Researcher: The target is a eukaryotic peptide-methionine (R)-S-oxide reductase: MASGGSSKQRSEEEWRAILSPEQFRILRQKGTELPGTGEYNKFKADGVYNCAGCGTPLYKSDTKFDSGCGWPAFFEGLPGAINRTPDPDGRRVEITCAACGGHLGHVFKGEGFKTPTDERHCVNSVSIKFTPAS

The starting nanobody, numbered sequentially along its chain, is: QVQLQESGGGLVQAGGSLRLSCAASGTTIRYDMMGWYRQAPGKQREWVAGISYDDRISYADFVKGRFTISRDNAKNTVFLQMNSLKPEDTAVYYCNRLEGGGPRGGDPWGKGTQVTVSS

Modeller: All structures and outcomes here are computed, with each effect drawn from comparing predicted interfaces rather than from measurement.

Researcher: What does the nanobody mutation glutamate 99 to glycine, in CDR3, do?

Modeller: Predicted affinity is essentially unchanged, so the starting design remains the template. Glu99 packs against the target's Arg92 and forms a salt bridge with it, while glycine keeps only their backbone hydrogen bond. Even with some packing lost at the binder's Met33 and Tyr37, the salt bridge appears dispensable.

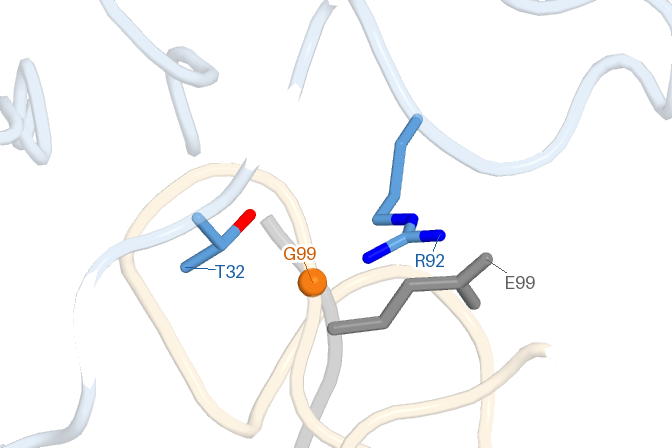
Glutamate 99 to glycine near the target's Thr32 and Arg92, with the old side chain gray, the new one orange and target residues blue. Here and below, any dashes link polar atoms that lie close in one sampled model; the discussion ignores those that don't recur across predictions.

Researcher: And glycine 50 to leucine, in CDR2?

Modeller: It ranks lower. Gly50 just grazes the target's Pro35, and the variant has no reliable pose. There may be too little room for a bulky side chain.

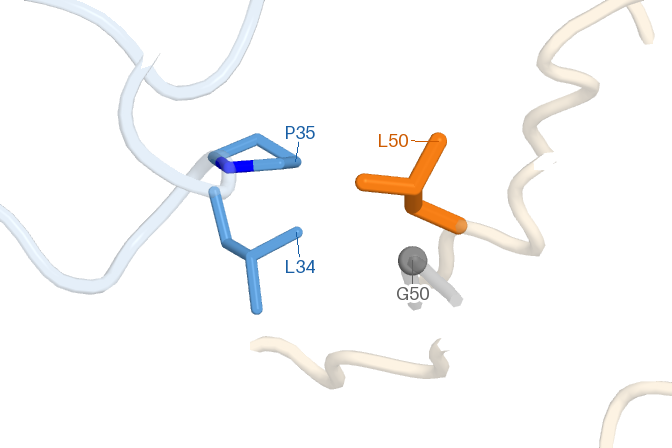
Glycine 50 to leucine beside the target's Leu34 and Pro35.

Researcher: What about serine 58 to arginine, also in CDR2?

Modeller: That brings a large predicted loss. Ser58 rests against the target's Leu34 and hydrogen-bonds to its Pro35 backbone. Arginine's placement is uncertain, but it is probably too long for this close approach.

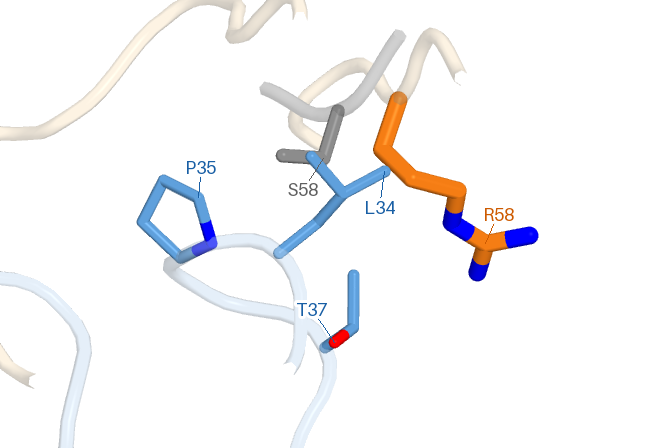
Serine 58 to arginine with the target's Leu34, Pro35 and Thr37.

Researcher: How does glycine 105 to serine fare, in CDR3?

Modeller: Predicted affinity falls. Gly105 only brushes the target's Arg92 and Phe108, and the variant doesn't dock convincingly. The contacts explain little, though the loop may need glycine's backbone freedom.

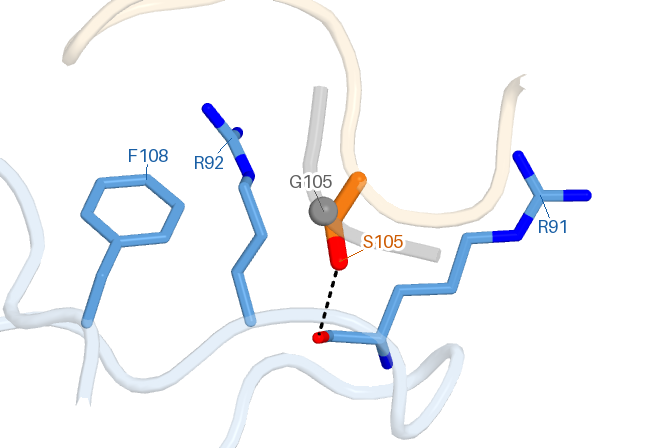
Glycine 105 to serine near the target's Arg91, Arg92 and Phe108.

Researcher: Suppose one step combines serine 58 to arginine with glutamate 99 to aspartate?

Modeller: The pair ranks far lower, with no dependable pose. Arg58 does comparable damage alone, so we can't tell whether the shorter acid at 99 could still pair with the target's Arg92.

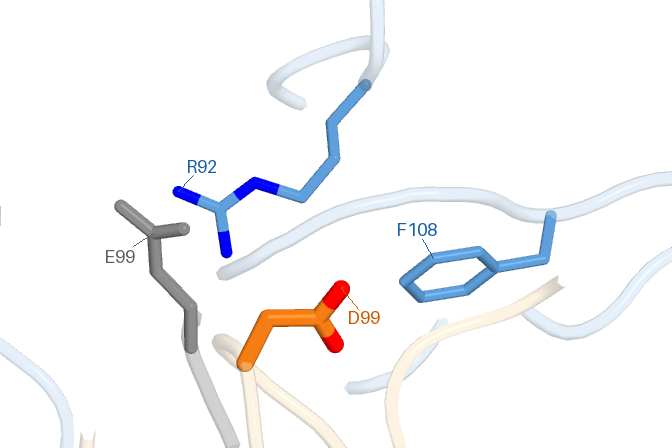
Glutamate 99 to aspartate with the target's Arg92 and Phe108.

Researcher: What happens with leucine 98 to methionine, in CDR3?

Modeller: There is a predicted loss. Leu98 lies against the target's Trp71, while methionine's contacts are unresolved. Both are hydrophobic, so leucine's branched shape may be what suits that ring.

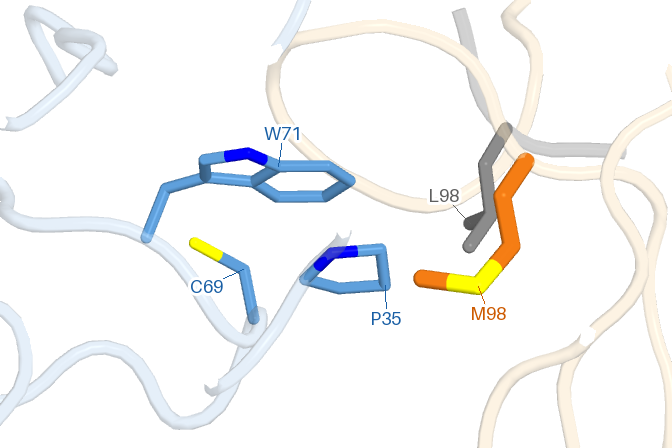
Leucine 98 to methionine by the target's Pro35, Cys69 and Trp71.

Researcher: And serine 58 to tryptophan?

Modeller: Predicted affinity falls sharply, and the pose is again uncertain. Two dissimilar large residues now fare badly here, suggesting that size is the obstacle and that serine's small hydroxyl suits the target's Pro35 backbone.

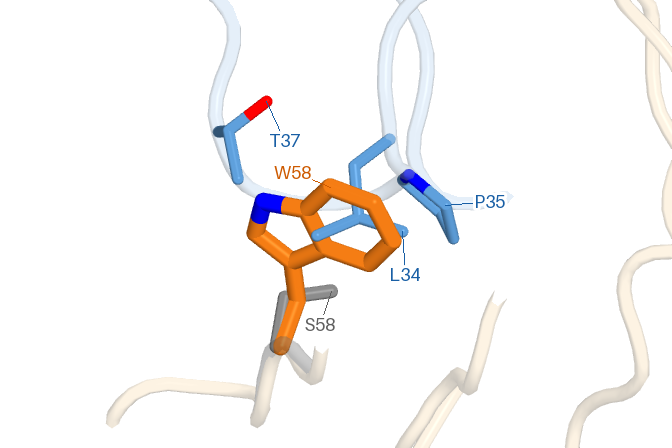
Serine 58 to tryptophan, overlaid on the earlier pose, with the target's Leu34, Pro35 and Thr37.

Researcher: What about isoleucine 57 to valine in CDR2, together with glycine 101 to tyrosine in CDR3?

Modeller: This step ranks lower. Ile57 makes glancing contact with the target's Leu34, and Gly101 skims its Thr32, Cys69, Trp71, Arg120 and Cys122. Tyrosine could crowd those neighbours, but the pose is unreliable and the two effects can't be separated.

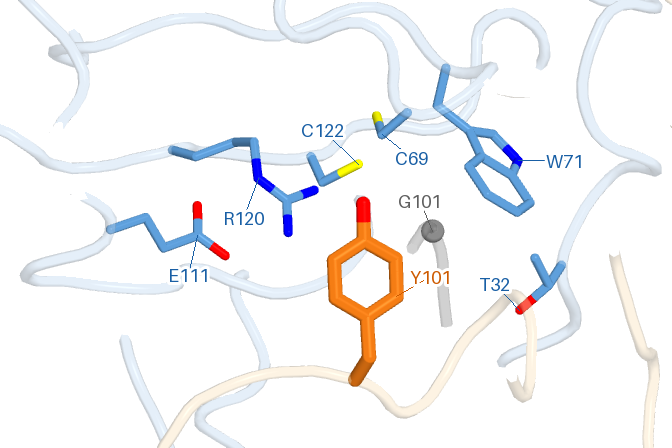
Glycine 101 to tyrosine, overlaid on the earlier pose, among target residues including Thr32, Trp71, Arg120 and Cys122.

Researcher: And glycine 101 to serine with glycine 105 to asparagine?

Modeller: Together they give a predicted loss. Both glycines touch the target only lightly, and neither replacement can be placed with confidence. Reduced loop flexibility would fit the earlier result at 105, though neither mutation can be blamed individually.

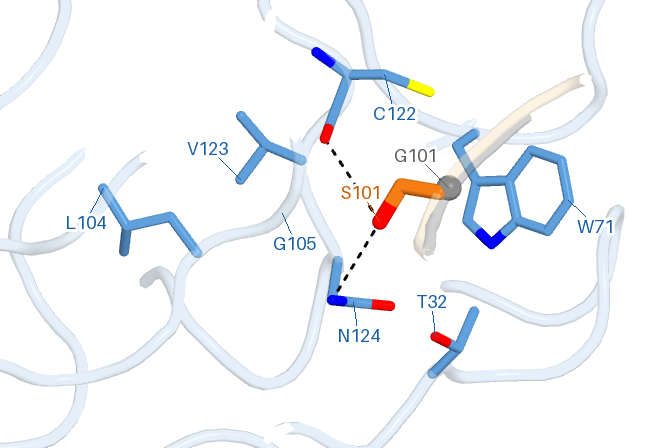
Glycine 101 to serine near target residues including Thr32, Trp71 and Cys122.

Researcher: What does arginine 97 to isoleucine do, at the start of CDR3?

Modeller: Predicted affinity rises, and this becomes the template. Arg97 holds a positive charge close to the target's Arg91. Isoleucine makes no persistent target contact, so the benefit probably comes from relieving repulsion.

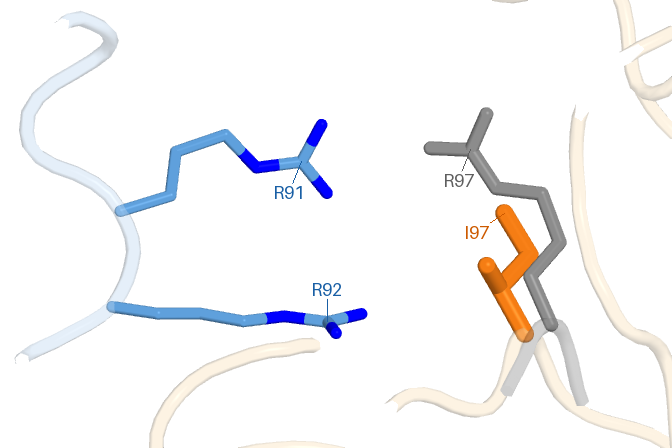
Arginine 97 to isoleucine near the target's Arg91 and Arg92.

Researcher: On that template, what about methionine 33 to glycine, in CDR1?

Modeller: It ranks far lower. Met33 covers the target's Leu34 and Pro35, and without it no convincing pose emerges. Glycine presumably leaves that hydrophobic patch poorly buried.

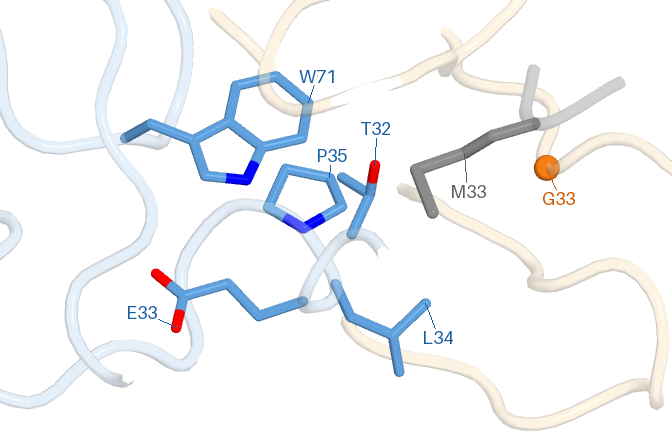
Methionine 33 to glycine with target residues including Leu34, Pro35 and Trp71.

Researcher: And glycine 50 to lysine?

Modeller: The predicted loss is large. Glycine's faint contact with the target's Pro35 gives way to an uncertain pose. As with leucine, crowding is plausible, and lysine might also bury a charge.

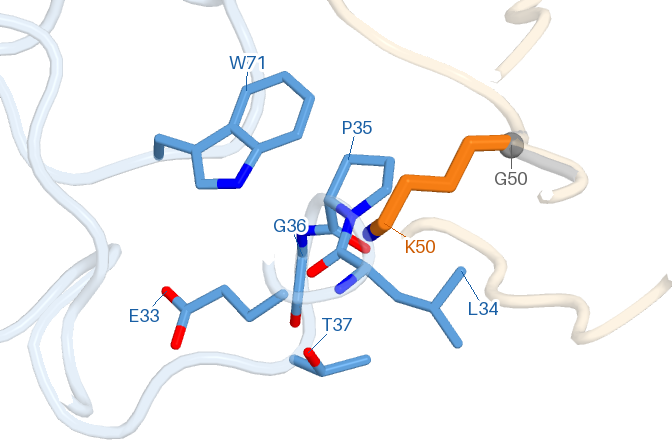
Glycine 50 to lysine, overlaid on the earlier pose, with target residues including Leu34, Pro35 and Trp71.

Researcher: How about glutamate 99 to proline?

Modeller: A large predicted gain makes this the new template. Proline gives up the salt bridge to the target's Arg92 but still packs against that residue, adding a backbone hydrogen bond to it and packing on Trp71. Elsewhere, the backbones of the binder's Gly100 and Gly102 gain hydrogen bonds to the target's Arg120 and Glu111, and the binder's Asp61 pairs with the target's Lys42. Since glycine here changes little on the starting design, proline's ring probably helps by adding nonpolar contact and shaping the loop.

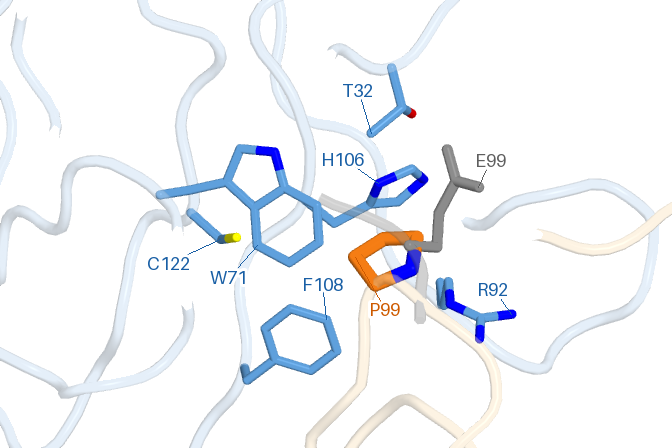
Glutamate 99 to proline among target residues including Trp71, Arg92, His106 and Phe108.

Researcher: What about tyrosine 31 to glycine, in CDR1?

Modeller: It ranks about level, so the template stands. Neither residue has a lasting contact with the target.

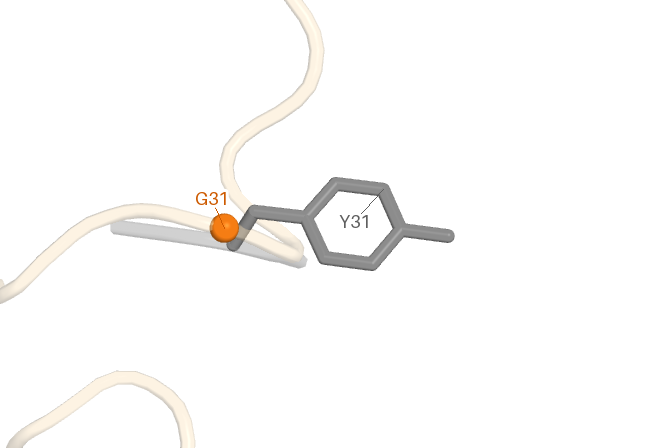
Tyrosine 31 to glycine, with no target residue near enough to draw.

Researcher: And tyrosine 31 to glycine together with arginine 104 to glutamate, in CDR3?

Modeller: Predicted affinity rises, and both mutations are kept. Gly31 is neutral alone and still makes no steady contact, which points to Glu104, although that is never tried by itself. Like arginine, it packs against the target's Lys109 and shares a backbone-to-backbone hydrogen bond with it. A negative charge probably suits that lysine better, though no salt bridge appears. The binder's Pro99 also gains packing on the target's Phe108, while framework residues Tyr37 and Gln44 lose a hydrogen bond and some packing, respectively.

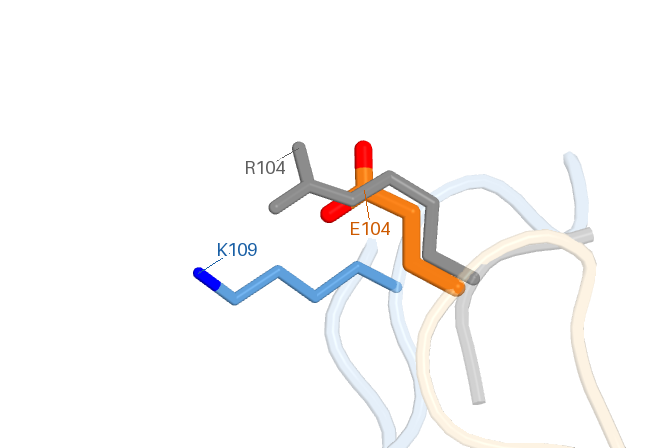
Arginine 104 to glutamate beside the target's Lys109.

Researcher: Which design is best overall?

Modeller: The one carrying Gly31, Ile97, Pro99 and Glu104, which ranks far higher than the start and has a confidently predicted interface: QVQLQESGGGLVQAGGSLRLSCAASGTTIRGDMMGWYRQAPGKQREWVAGISYDDRISYADFVKGRFTISRDNAKNTVFLQMNSLKPEDTAVYYCNILPGGGPEGGDPWGKGTQVTVSS

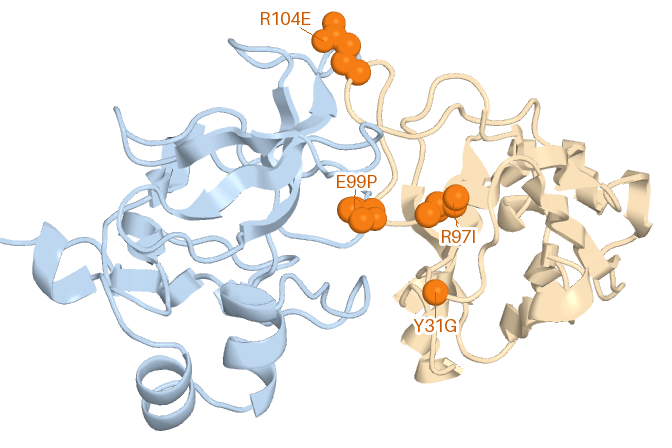
The final complex, with the target pale blue, the binder pale orange and side chains that differ from the start as orange spheres.

Researcher: What does this target want from a binder?

Modeller: The predictions favor close hydrophobic cover of its Leu34, Pro35 and Trp71, supplied by the binder's Met33, Trp47, Leu98 and Pro99. Next to that patch they favor small binder residues: glycine at 50, and serine at 58 to hydrogen-bond with the target's backbone.

In CDR3, they favor a rigid proline at 99 and retaining the glycines at 105 and, less certainly, 101, in a loop that makes several backbone hydrogen bonds. Facing the target's Arg91, Arg92 and Lys109, they favor neutral or acidic residues: the binder's Ile97, Glu104 and Asp107, the last forming salt bridges with both arginines. They disfavor positive charge near those basic residues, bulk at binder positions 50 and 58, stripping the side chain from 33, and swapping Leu98 even for methionine.